# Side-chain swaps in a minibinder against a bacterial peptidase A2 domain-containing protein

The target is a bacterial peptidase A2 domain-containing protein, and the sequence used here may be one domain of it.

Target sequence: MTMNFRYRKFPVDQNNCPFPDKKSSLRPVIQIDFDSPNGGLSYLVLIDSGADYCLFHATIGEQLGLEIKKGTPLTFYGTSGEPQKAYFHNITFKIGGHEHVANVGFSYEMEKLAYGILGQDGFFDQWVVKFEYHKENVELKKI

Starting minibinder, 63 residues: MRVIVKYIQPSGRTYIMVGRPAEFAKDFLSENAGMTDKEVEALDDEQIVALYEKHGAKVEEIN

Co-folded model of the target and the binder:
């Protein structure tokens, strides 16, 4: 099974960008979907091969009815070097309508990320990922 | 400024966006306020948050 997603464009701060003519950054950010008792929920996540784990903002887990701090705790370090906490829960969500089950960390402390993270454990261990930056495409193939 | 934006679509589906206000503004304001990309680019964060709230989204600031 193979799925294709377009890269999403994000605005750049023209006053804080090394390329004076650049107006947007392309990132492999995709939508994932949750079925919940209170209706459907959608969330944007970055496909990030540099991340060890999947990490979502804790408000997502709260909307799913999770007791966030009862998950398995993990201390992690972002680019700031400050310790941050996540709480891991086994959850089900959909990627392009396909059911996906993973152990995901939920954190209130994701201060530097605009979206959730799909990392090595929980995502890349289930999908072959092909980044086609020039085509603004990311291809996912189920293992 | 970073925010959590919760928007319940007419279908009943909740859409949650976490990040800086400007990162989601073009899609949201085009669909809900009929604004062009250039009009949205002229807005600051406070103006964007006000427009999110005007159009039925709940916005919570995070640090």
């Amino acid at each position: 099974m193979t799925m294709n997603f377009r890269y999403r464009k994000f605005p750049v701060d023209q006053n804080n960008c090394p390329f004076p003519d650049k107006k947007s950054s392309l990132r492999p950010v995709i939508q994932i979907d949750f079925d919940s008792p209170n209706g459907g929920l959608s969330y944007l996540v970055l496909i990030d091969s540099g991340a060890d784990y999947c990490l979502f903002h804790a408000t997502i887990g709260e909307q799913l009815g999770l007791e966030i701090k009862k998950g398995t705790p993990l201390t992690f370090y972002g680019t700031s070097g400050e310790p941050q906490k996540a709480y891991f829960h086994n959850i089900t969500f959909k990627i392009g309508g396909h059911e996906h089950v993973a152990n995901v960390g939920f954190s209130y402390e994701m201060e530097k990320l605009a979206y959730g993270i799909l990392g090595q454990d929980g995502f890349f261990d289930q999908w072959v990922v092909k980044f086609e930056y020039h085509k603004e495409n990311v291809e996912l193939k189920k293992i | 400024m970073r925010v959590i934006v919760k928007y319940i679509q007419p279908s009943g589906r909740t859409y949650i966006m976490v990040g800086r206000p400007a990162e989601f503004a073009k899609d949201f304001l085009s669909e809900n306020a009929g604004m062009t990309d250039k009009e949205v680019e002229a807005l600051d964060d406070e103006q964007i948050v006000a427009l999110y709230e005007k159009h039925g989204a709940k916005v919570e600031e995070i640090n």

The site on the target includes strand residues R8 to P11, S24, Q31, D33 to D35, G40 to L44 and H57. Helical residues T59, I60 and Q63 and loop residues K23 and E111 to A114 complete it.

All structures and outcomes here are computed predictions, not laboratory measurements. Each trial applies one or more swaps to the current lead, the best binder design so far.

## 1. Y15L/K26Y

Y15L/K26Y is predicted to improve binding greatly over the starting design, for which no binding mode can be placed reliably. L15, in the binder's second strand, rests against target S42 and Y43. Y26, in its first helix, lies against target K9, F10, P11 and S24. Both plausibly bury nonpolar surface, though their contributions cannot be separated. This variant becomes the current lead.

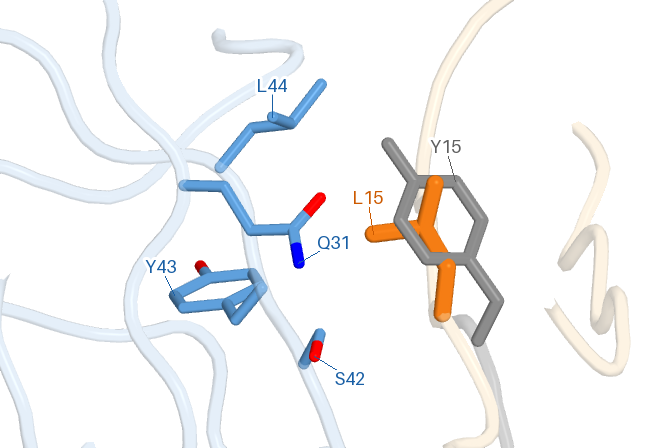
Y15L near target Q31, S42, Y43 and L44, with the old side chain gray, the new one orange and target residues blue. Dashes in these pictures mark polar contacts in a single prediction; the description keeps to bonds found in a majority of the models.

## 2. L15V

With L15V, the modelled interaction gets much weaker. Leucine reaches target S42 and Y43, whereas valine only grazes S42, and binder M17 loses target L44. A new hydrogen bond from binder R13 to target S42 does not compensate. Valine is probably too short to fill this space.

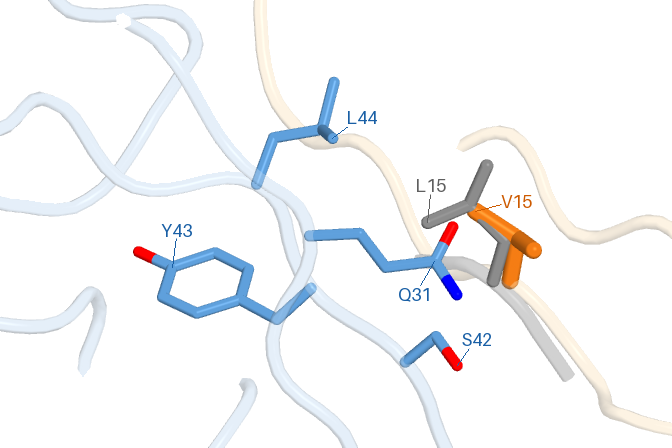
L15V beside target Q31, S42, Y43 and L44.

## 3. L15K/E23F

The predicted effect of L15K/E23F is strongly negative. Binder K15 touches target S42 and L44 and hydrogen-bonds to Q31, but brings its positive charge near target R8. In the first helix, F23 adds target F10 and P11 to the existing A114 contact. Charge repulsion may outweigh these gains, although neither swap is isolated.

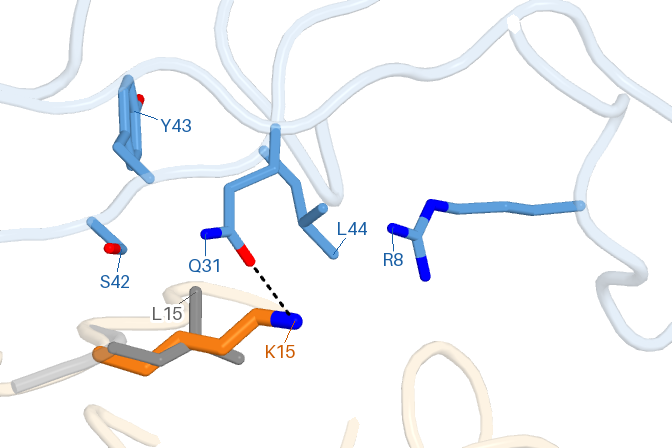
L15K with target R8, Q31 and S42 to L44.

## 4. E41L

E41L, in the binder's second helix, is predicted to impair binding severely. Both side chains lie against target K23, so the contacts do not explain the drop. One possibility is that glutamate's negative charge suits the neighbouring lysine.

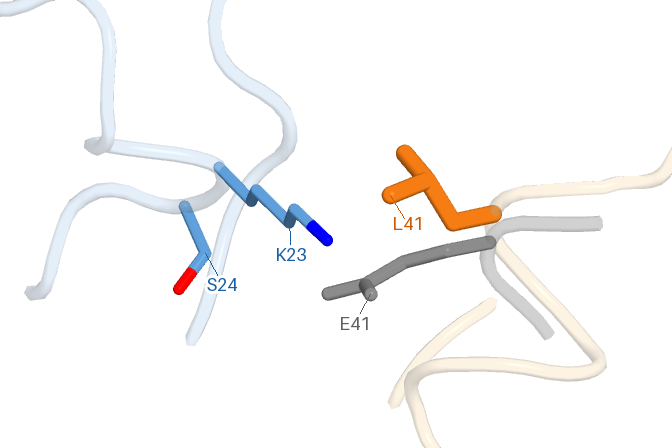
E41L near target K23 and S24.

## 5. I16S/D37W

I16S/D37W makes the modelled interaction far weaker. Second-strand S16 keeps the backbone hydrogen bond to target S42 and bonds to Q63, but gives up isoleucine's packing against target L41, I60 and Q63. Second-helix W37 trades a salt bridge with target K9 for contact with P11 and S24, while binder Y26 loses target K9 and S24. Either the lost packing or the lost charge pair could be responsible.

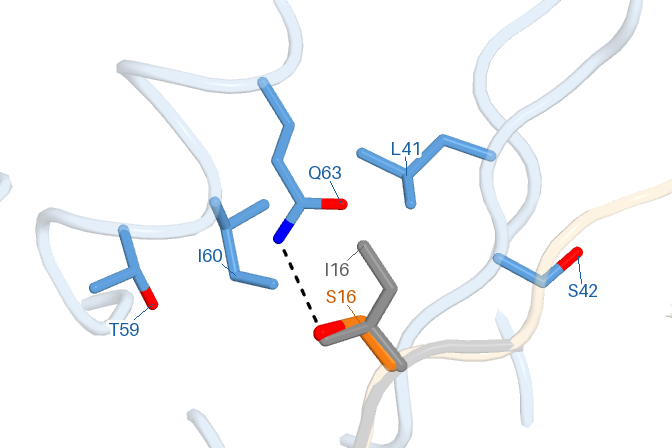
I16S among target L41, S42, T59, I60 and Q63.

## 6. R2Q/D37T

For R2Q/D37T, the predicted effect is large and negative. In a binder loop, Q2 still hydrogen-bonds to the backbone of target E111 but no longer packs against that residue. T37 replaces the salt bridge to target K9 with a hydrogen bond. Both replacements of D37 accompany large losses, suggesting that its charge matters, though each comes with a second swap.

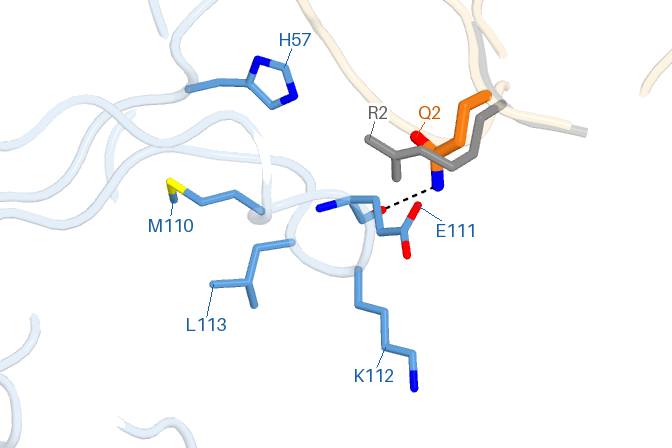
R2Q near target H57 and M110 to L113.

## 7. E23D

E23D is predicted to improve binding and is carried forward in the current lead. Both acids touch target A114, so the contacts offer no clear explanation. The shorter side chain may simply fit more easily while keeping the same charge.

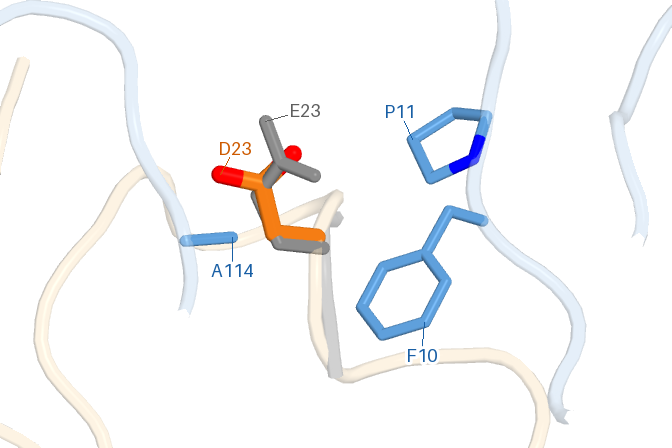
E23D beside target F10, P11 and A114.

## 8. T14I/Y26W

After T14I/Y26W, the modelled interaction gets much weaker. Second-strand I14 retains the backbone hydrogen bonds to target G40 and S42, and W26 meets target K9, F10, P11 and S24 as tyrosine does. These unchanged partners leave the loss unexplained, although the larger ring may fit less well.

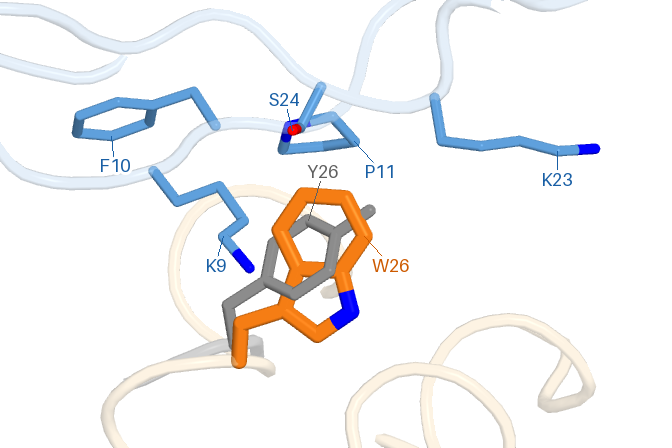
Y26W against target K9, F10, P11, K23 and S24.

## 9. R2W/D23W

R2W/D23W has a negative predicted effect. In the current lead, R2 only brushes the target loop, whereas W2 rests on its E111 and K112. W23 extends beyond target A114 to F10, K112 and L113, and binder Y26 loses target F10. The added bulk may disturb existing packing.

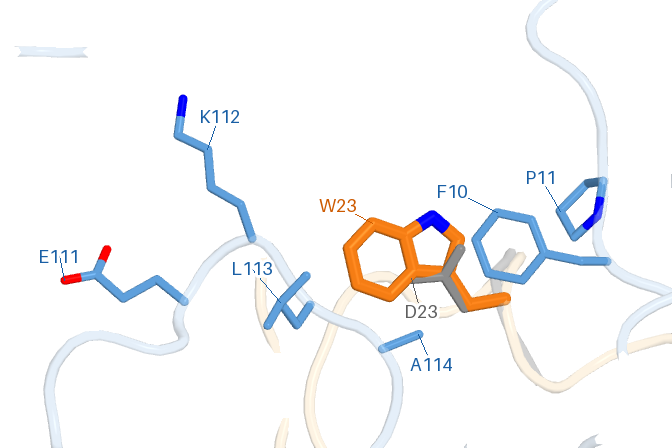
D23W with target F10, P11 and E111 to A114.

## 10. R13S/L15K

R13S/L15K is predicted to impair binding. Second-strand R13 touches target D33 and G40, hydrogen-bonds to the F34 backbone and forms a salt bridge with D35; serine keeps only the G40 contact. K15 again sits near target R8 and bonds to Q31, while binder Q9 switches from target Q31 to S42. Lost contacts and like-charge repulsion are both plausible causes.

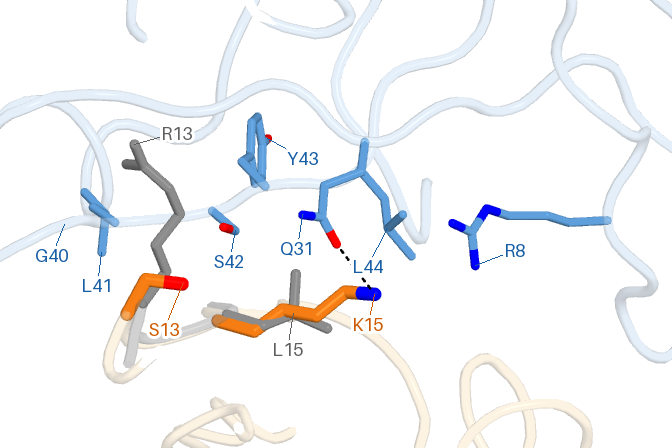
R13S/L15K near target R8, Q31 and G40 to L44.

## 11. T14I

T14I alone leaves predicted binding essentially unchanged and is not retained. The hydrogen bonds to target G40 and S42 use the backbone, which probably explains why either of these β-branched residues serves. This points to Y26W as the main cost in trial 8.

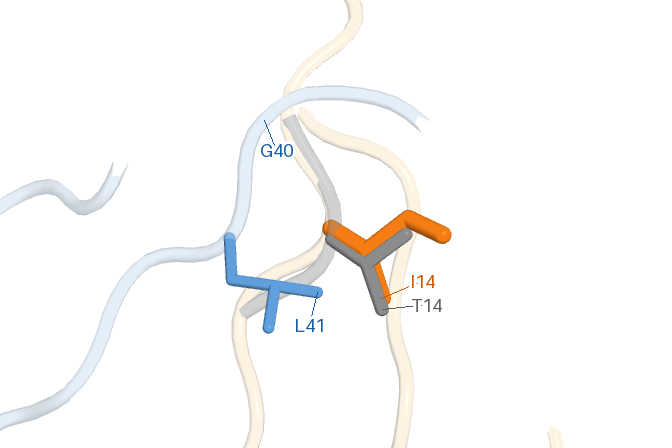
T14I beside target G40 and L41.

## 12. L15M

With L15M, the modelled interaction stays about as strong, and the current lead keeps leucine. Methionine preserves the contacts with target S42, Y43 and L44 and adds Q31. Together with the earlier variants, this suggests that position 15 suits a nonpolar side chain longer than valine and slimmer than tyrosine.

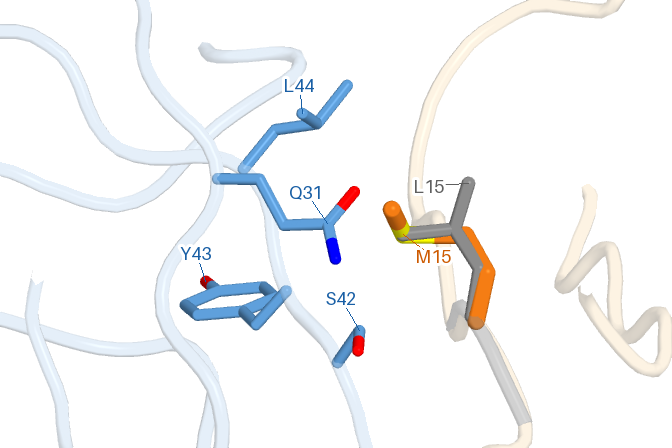
L15M with target Q31, S42, Y43 and L44.

## 13. G19L/D27Y

G19L/D27Y is predicted to impair binding sharply. Second-strand L19 reaches target A114, which glycine hardly contacts, but binder F24 loses its own contact there. First-helix Y27 lies against target R8 without aspartate's salt bridge. Crowding, the missing charge pair or both may account for the loss.

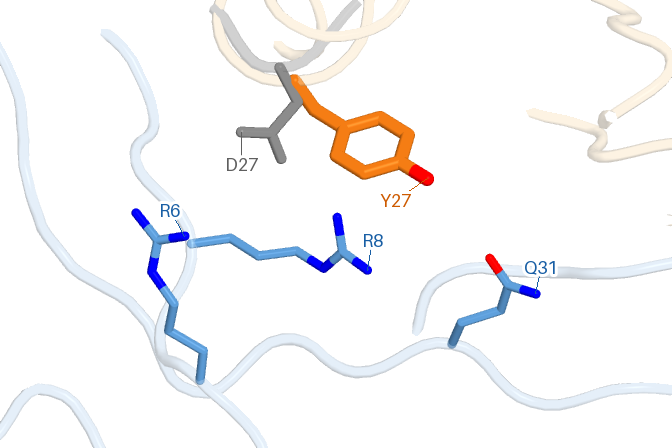
D27Y near target R6, R8 and Q31.

## 14. T14I/A22D

The predicted effect of T14I/A22D is roughly neutral, and neither swap is kept. I14 again preserves the backbone bonds to target G40 and S42. First-helix D22 makes fuller contact with target P11 than alanine does, but proline offers no charged partner, which may be why nothing is gained.

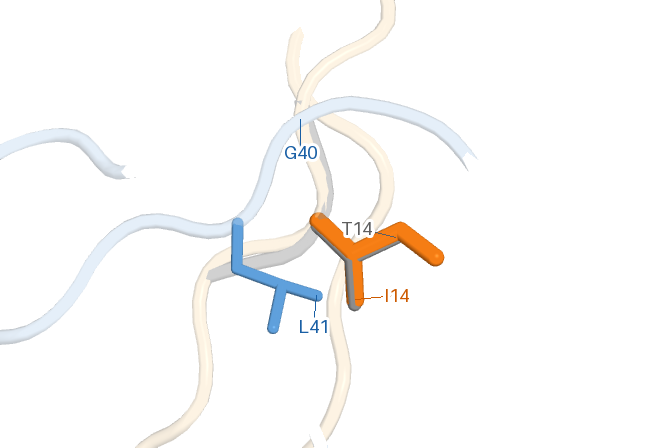
T14I next to target G40 and L41.

## 15. T14Y/D23W

T14Y/D23W leaves the modelled interaction far weaker. Y14 keeps the backbone pairing, and W23 again spreads over target F10, K112, L113 and A114. The contacts, which also grow elsewhere, do not explain the result. Both W23 variants fare poorly, hinting that bulk is unwelcome there, though Y14 may add its own cost.

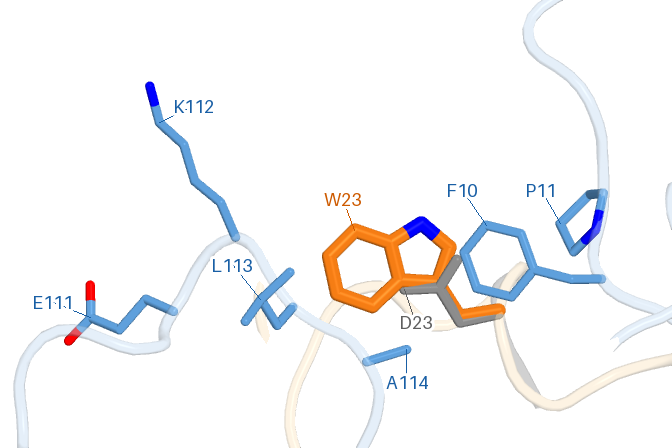
D23W among target F10, P11 and E111 to A114.

## 16. R13Y/V18L

R13Y/V18L has a positive predicted effect and becomes the current lead. Y13 keeps target D33 and G40, adds L41 and hydrogen-bonds to D35, giving up the salt bridge and the F34 backbone bond. Further along the strand, L18 reaches target T59 as well as H57. Broader packing probably helps, but neither swap can be credited alone.

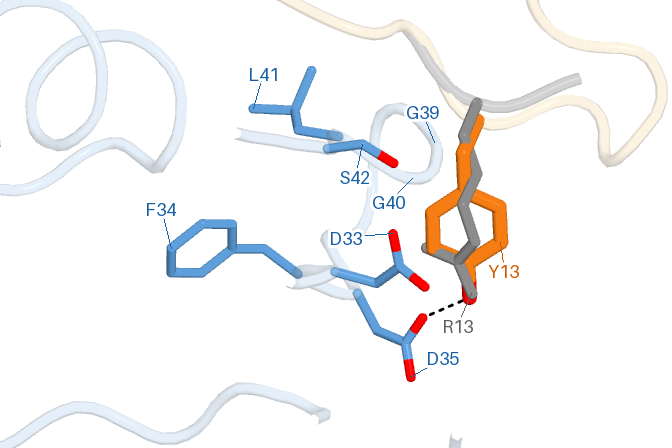
R13Y with target D33 to D35 and G39 to S42.

## What the predictions favor

The best design overall is that of trial 16, carrying R13Y/L15-strand and helix swaps accumulated from the start: R13Y/Y15L/V18L/E23D/K26Y.

Final sequence: MRVIVKYIQPSGYTLIMLGRPADFAYDFLSENAGMTDKEVEALDDEQIVALYEKHGAKVEEIN

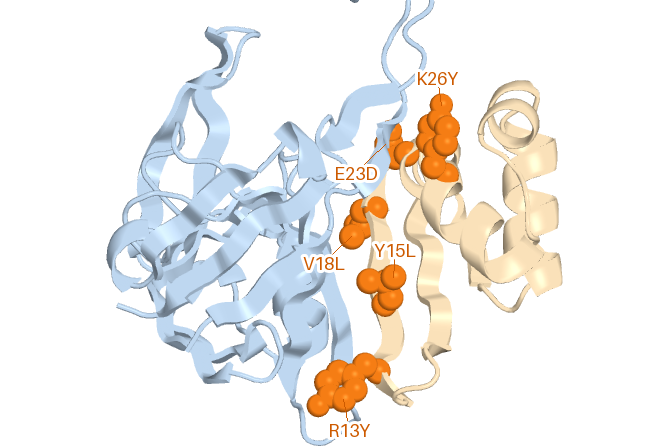
The final complex, with the target pale blue, the binder pale orange and side chains that differ from the start as orange spheres.

The confidently modelled interface centres on the binder's second strand, whose positions 14 and 16 pair through the backbone with the target strand at G40 and S42. Position 14 accepts threonine or isoleucine. At 15, the predictions favor leucine or methionine over the shorter valine or a lysine close to target R8. Paired swaps also support isoleucine at 16 against target L41 and I60, leucine at 18 against H57 and T59, and a large side chain at 13 that can hydrogen-bond to target D35.

On the binder's helices, the predictions favor tyrosine at 26 against target K9 to P11 and a compact aspartate at 23. They also favor acids facing the target's basic residues: binder D27 at R8, D37 at K9 and E41 at K23, though only E41 is tested alone. They argue against removing those charges, placing tryptophan at 26 or putting large aromatic rings at 23, even when the extra bulk adds contacts.